# Fitting a minibinder to an aminomethyltransferase C-terminal domain

This site asks a binder to cover a greasy strand surface, formed by the target's L14, A16, I54 and M56, while accommodating polar neighbors such as R26, S43 and T49. The target is a bacterial aminomethyltransferase C-terminal domain-containing protein, and the binder is a 91-residue miniprotein.

Target sequence: MLRKIRDEGPSRKLAAFSMIGRGIPRHGYVISDGQNAIGEVSSGGPSPTLDMNIGMGYVPIEYSTLGSTIFIEIRGRPVEAKVTTLPFYTRRRNA

Starting binder: GLYRGFVLVPSEYADKDKPKKAKLEYILYNKNGEPIAPAKIATVTIDKYGSFIRDFEIPEKDYTPLPQKVIFKDLETGKTMESFMFVEPIN

In silico complex, binder last:
Amino acid sequence: MLRKIRDEGPSRKLAAFSMIGRGIPRHGYVISDGQNAIGEVSSGGPSPTLDMNIGMGYVPIEYSTLGSTIFIEIRGRPVEAKVTTLPFYTRRRNA
Amino acid sequence: GLYRGFVLVPSEYADKDKPKKAKLEYILYNKNGEPIAPAKIATVTIDKYGSFIRDFEIPEKDYTPLPQKVIFKDLETGKTMESFMFVEPIN
């Protein structure tokens, strides 16, 4: 309900993340807070050298803080991920 | 040093059905949000999942293990987009 209204006012931010649970994030997968959808994966894939799966997607700014827990819906299950966006990237929201 | 970049591309640019060849102007940003070098041009093949791999020269002072910001401009359409690159050192 309120999320529709916030599309006009509250800033959304592109966040980078890495998967904690098993699964590969793919474009179009839902990003959630564990209960409610908050965004969508823009792209993602495995990183062989980092031995982890990574992705990005737009989320409301309150979910974009470095170290925040988010969930990627993979085959109907929420899979834990951690936001990896560097803090300096977030400083331009209130220009 | 030389790093292998796994570069993500926003979904609104990628073609979900097939790999897409694109000529991009790009700027890489360091951990402090500063451009590493002047804009560069590359022709890349973006896979159907919205990524590509490319090697980058990144000065030691600009390296970070966390994702680095990338700004793209598609030279055919003029569209500008933001994204992230995940880098790994080449040993």

Nothing is measured in a lab: the structures are computed, and each effect is judged from a predicted interface. All replacements are in the binder, and each mutant is made from and compared with the reference, the best design so far.

## Strand surfaces and flanking loops

The first mutant combines L8S and S83M. Binder L8, on strand 1, lies against target S43, G55 and M56, and S83, on strand 6, also touches M56. The model expects binding to fall. No reliable pose emerges, so new contacts cannot be read. Serine may leave the nonpolar surface uncovered, or methionine may crowd it.

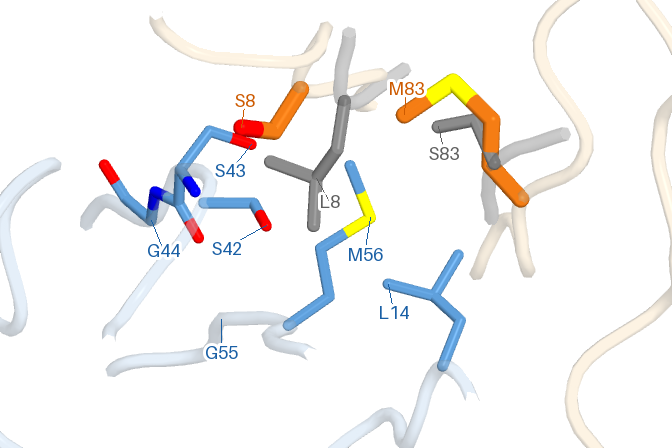
L8S and S83M, laid onto the earlier pose near target S43, G55 and M56, with old side chains gray, new ones orange and target residues blue. Here and below, any dashes link polar atoms that lie close in one sampled model; some don't hold up in repeat predictions, and the text doesn't count them.

N30Q and G33R alter loop residues with no steady target contact. The predicted effect on binding is neutral. Q30 stays clear of the target and R33 only grazes target Y89, so both are probably too peripheral to matter here.

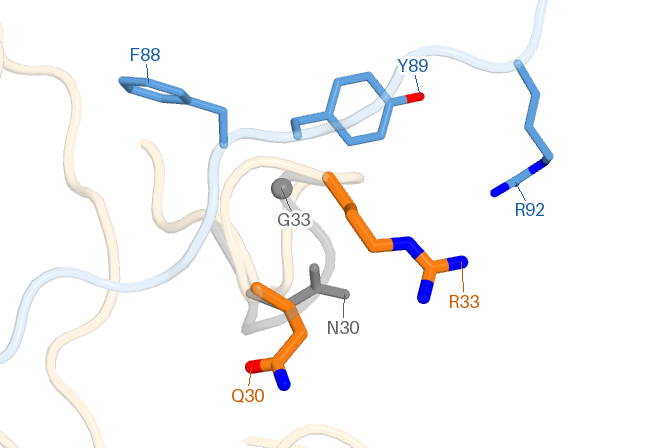
G33R and N30Q near target F88, Y89 and R92.

T64L and P67R change a loop where T64 brushes target L86 and P67 rests on target A16 and T84. One would expect this mutant to bind more weakly than the reference. Its placement is uncertain. Trading a compact, rigid proline for a long, charged arginine plausibly spoils the fit, although T64L may contribute.

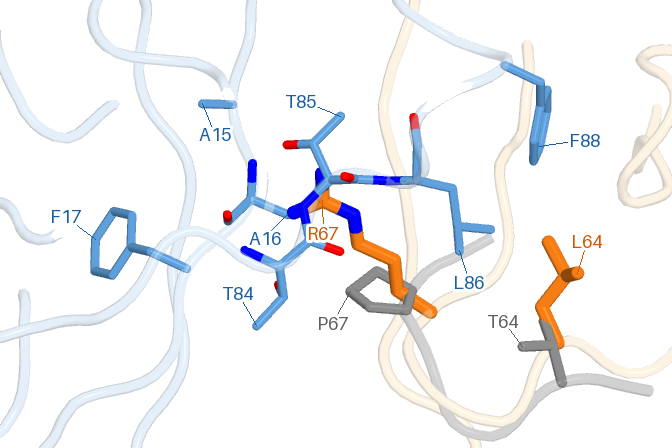
P67R and T64L, laid onto the earlier pose near target A16, T84 and L86.

## The edge around target S47 and T49

E88K reverses the charge of a strand 6 residue that touches and hydrogen-bonds to target T49. When it is introduced, predicted binding improves, and the mutant becomes the reference. K88 hydrogen-bonds to the T49 backbone, while binder R4 now reaches T49 and binder S11 bonds to the backbone of target S42. Lysine can donate to a backbone carbonyl, as glutamate cannot, but simply removing the negative charge may be what helps.

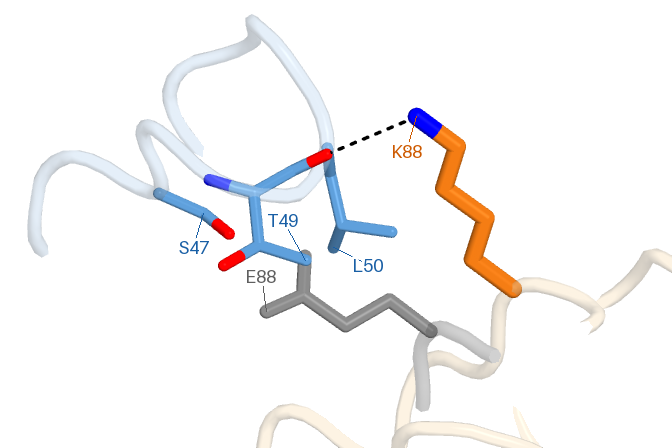
E88K beside target S47, T49 and L50.

F6M replaces a strand 1 ring that sits against target P46, S47 and I54. In the model, the complex forms as readily as before. Methionine reaches the same residues, although binder S11 loses its bond to target S42. A flexible nonpolar chain apparently covers this spot adequately, and the reference keeps F6.

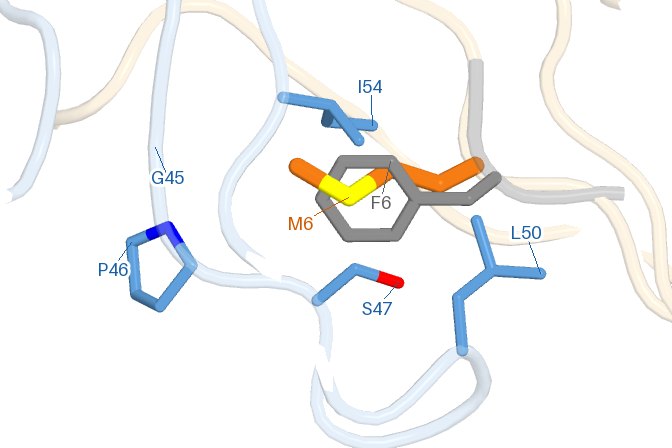
F6M against target P46, S47 and I54.

## The surface around target M56

N30L and F84A come together. Binder N30 makes a backbone hydrogen bond with target Y89 in the reference, while F84, on strand 6, spans target L14, A15, A16, M56 and T85. Predicted binding trails the reference by a wide margin, with no dependable pose. Removing a ring that covers so much nonpolar surface is the likelier cause, though N30L is not tested separately.

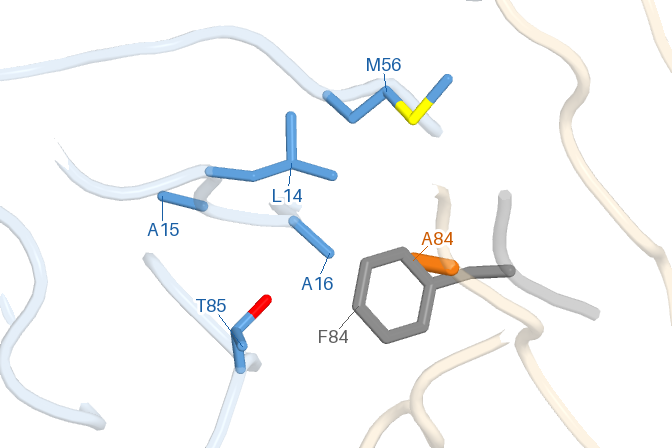
F84A near target L14, A15, A16, M56 and T85.

L8S is next paired with P10F. Binder L8 contacts target G55 and M56, and the loop residue P10 lightly touches target S42 and M56. The model expects binding to fall sharply and cannot settle on a pose. Both mutants carrying L8S lose ground, which suggests that leucine matters, but a bulky ring in place of proline could also disrupt the loop.

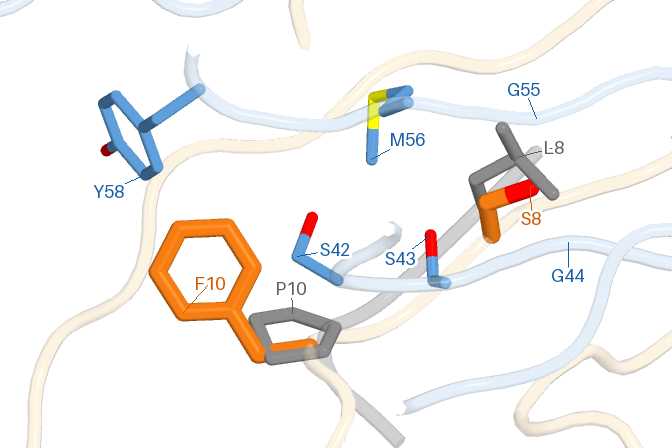
L8S and P10F near target S42, G55 and M56.

## Target R26, the G45–T49 stretch and the strand surface

F6W and Y49H change two aromatic residues. Binder F6 touches target P46, S47 and I54, while the loop residue Y49 lies against target R26, G45 and P46 and has a backbone hydrogen bond with S43. The pair is predicted to be favorable, and both replacements enter the reference. W6 extends its coverage to target G45, P48 and T49, whereas H49 retains only R26, and binder K88 loses its hydrogen bond. The broad indole may suit this stretch of small residues, but this mutant alone cannot divide the credit.

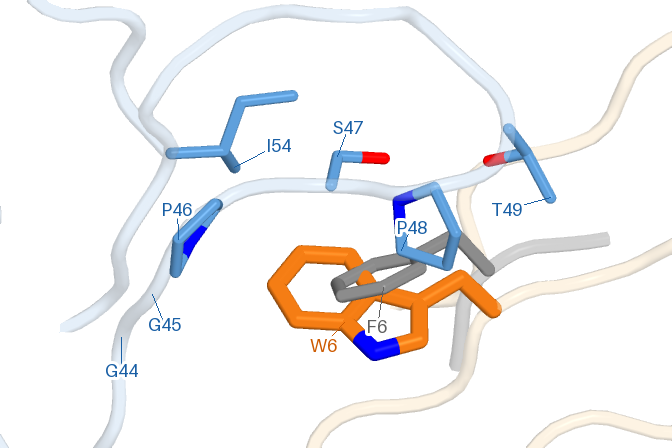
F6W along target G45, P46, S47, P48, T49 and I54.

H49Y is combined with F84M. Binder H49 touches target R26, and F84 covers target L14, A15, A16, M56, T85 and Y89. One would expect this mutant to bind far more weakly than the reference. Y49 regains its earlier contacts and binder D15 forms a salt bridge with target R26, but M84 holds only L14 and M56, and binder S11 loses hydrogen bonds to target H27 and S42. Methionine probably covers the broad patch less well than a flat ring, though tyrosine may share the blame.

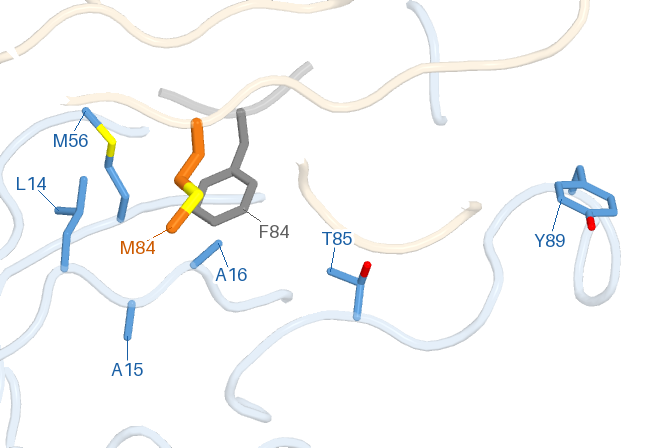
F84M near target L14, A16, M56, T85 and Y89.

W6M and S83G shrink the residue lying along target G45 through T49 and I54, and the one touching target M56. Computed binding holds steady, so the reference stands. M6 gives up target P48 and T49, and G83 just skims target L14 and M56. Either both replacements are harmless or their effects cancel.

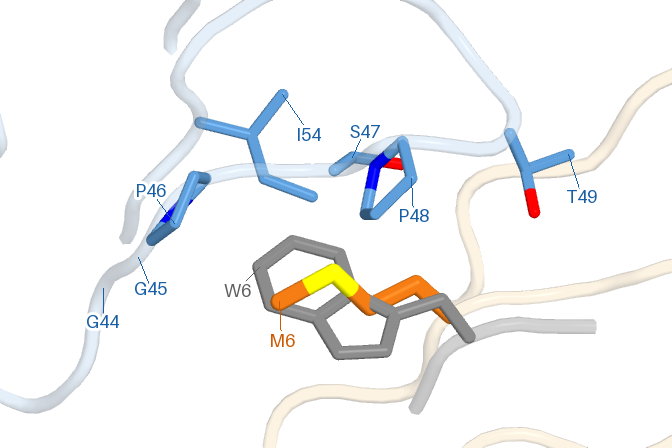
W6M along target G45, P46, S47, P48, T49 and I54.

H49K and E82N affect the contact with target R26 and a strand 6 glutamate that leans on target L14 and Y58, hydrogen-bonding to the latter. The modelled complex forms about as readily, and neither replacement is kept. K49 still touches R26 despite their like charges, and N82 preserves the Y58 bond while losing the packing. An amide seems able to stand in for the acid, and lysine's flexibility may limit repulsion.

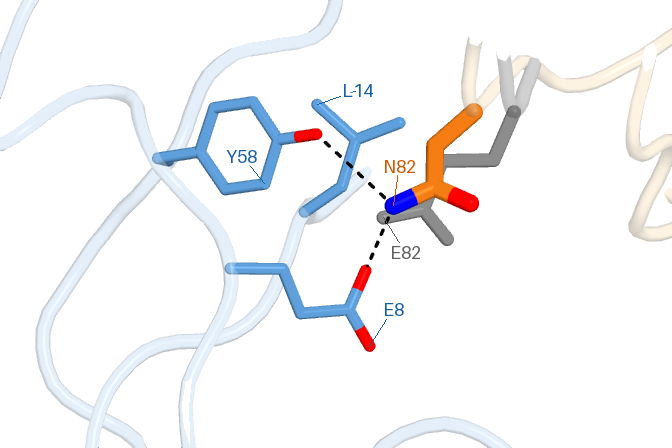
E82N near target E8, L14 and Y58.

H49Y now comes alone, replacing the histidine against target R26. Predicted binding trails that of the reference. Tyrosine adds contacts with target G45, P46 and S43, while backbone hydrogen bonds disappear between binder F86 and target T49 and between binder Y29 and target Y89. The local contacts do not explain the decline; perhaps the larger ring shifts the binder. The comparison does suggest that histidine contributes to the earlier gain from F6W and Y49H.

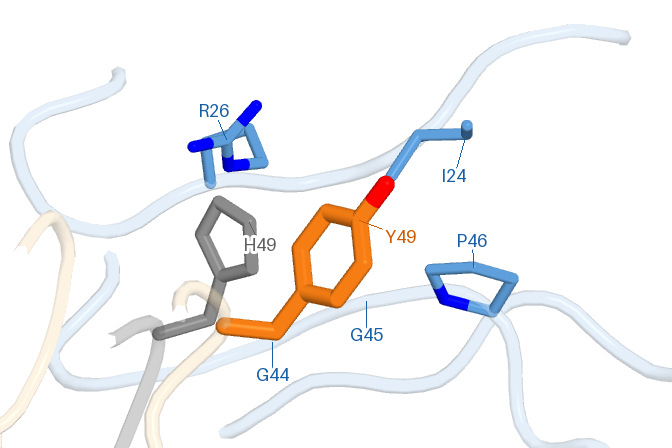
H49Y near target R26, G45 and P46.

## Strand 6 and the outlying loops

E12D shortens a loop residue that grazes target S42. F86Y adds a hydroxyl to a strand 6 ring that contacts target A16, L50 and I54 and has a backbone hydrogen bond with T49. The model expects binding to fall. D12 has no steady contact, and Y86 keeps its partners except for A16. A hydroxyl may sit poorly among these nonpolar residues, although E12D cannot be excluded.

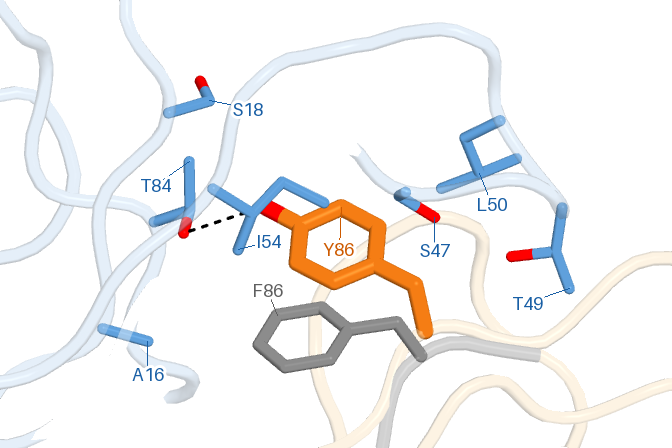
F86Y near target A16, T49, L50 and I54.

Y29R and K88S replace a strand 2 residue with a backbone hydrogen bond to target Y89 and the lysine resting on target T49. No effect on binding is predicted, and the reference is unchanged. R29 makes no lasting contact, and S88 only brushes T49. The Y89 bond looks dispensable, and the tolerance for serine fits the idea that position 88 benefits mainly from losing its acid.

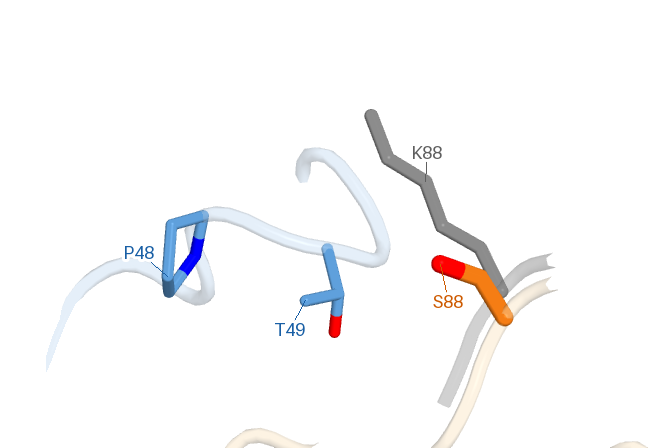
K88S beside target P48 and T49.

T80I and S83G both fall on strand 6, where T80 has no steady target contact and S83 touches target M56. One would expect this mutant to bind more tightly, and it becomes the reference. I80 remains off the interface, and G83 only skims target L14 and M56, so the contacts do not account for the gain. Isoleucine may stabilize the strand, or glycine may ease the fit and have offset a cost of W6M earlier.

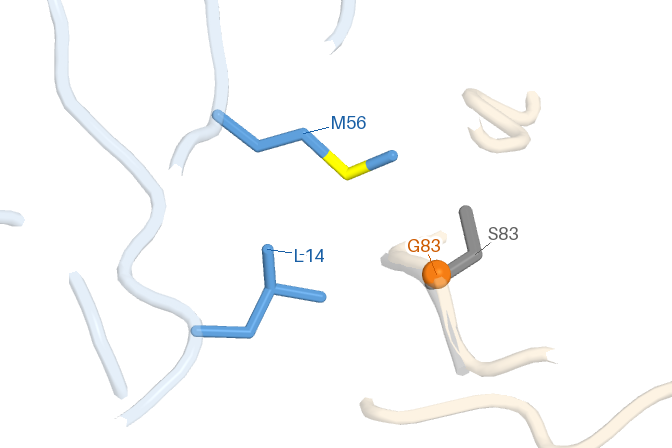
S83G near target L14 and M56.

H49Y and F84M are applied to this new reference, where H49 touches target R26 and F84 covers target L14, A15, A16, M56 and T85. Predicted binding declines. Y49 moves to target G45 and P46, M84 again holds only L14 and M56, and binder F86 loses its backbone bond with target T49. Reduced coverage at position 84 is a plausible cost, but H49Y is unfavorable even alone.

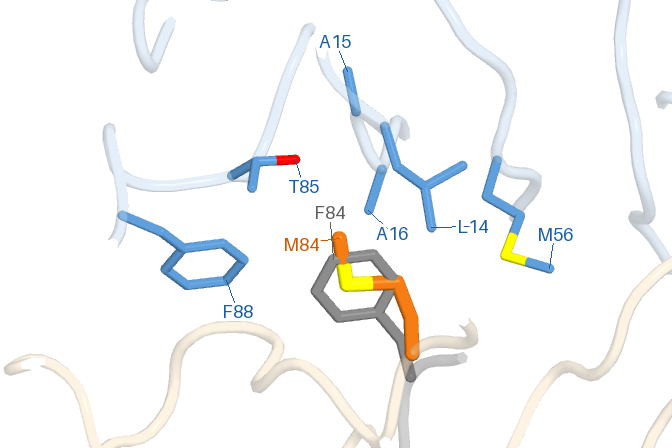
F84M near target L14, A15, A16, M56 and T85.

## What the target wants

The best design carries F6W, Y49H, T80I, S83G and E88K. It has a confidently modelled interface and is predicted to bind far better than the starting binder.

Final binder: GLYRGWVLVPSEYADKDKPKKAKLEYILYNKNGEPIAPAKIATVTIDKHGSFIRDFEIPEKDYTPLPQKVIFKDLETGKIMEGFMFVKPIN

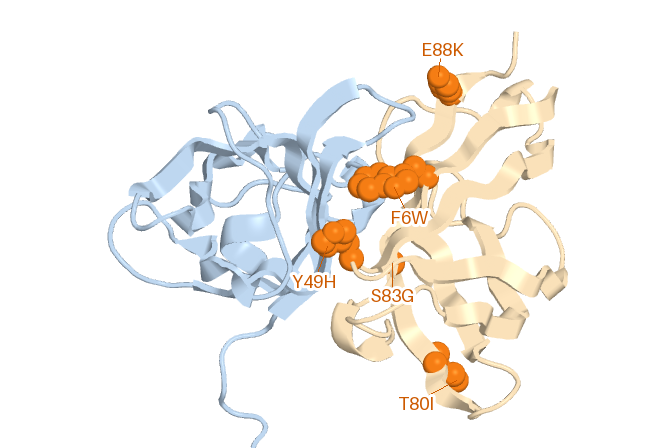
The final complex, with the target pale blue, the binder pale orange and side chains that differ from the start as orange spheres.

The predictions favor a nonpolar center built from binder F84 over target L14, A16 and M56, L8 over target G55 and M56, and F86 against target L50 and I54, with P67 beside target A16 and T84. Mutants that shrink these residues or make them polar all fare worse, though each carries a second replacement. Binder V9 and S11 hydrogen-bond with target S43, S42 and H27, but are never varied.

Position 6 suits a sizable nonpolar side chain, with tryptophan covering the most surface. Near target R26, the predictions favor histidine at position 49, tolerate lysine and disfavor tyrosine despite its extra contacts. They prefer lysine to glutamate at position 88, where serine also seems acceptable, and accept either glutamate or asparagine at position 82 to bond with target Y58. Glycine at 83 is favored together with isoleucine at 80. The main things to avoid are a stripped-down nonpolar center, tyrosine at 49 and an acid facing target T49.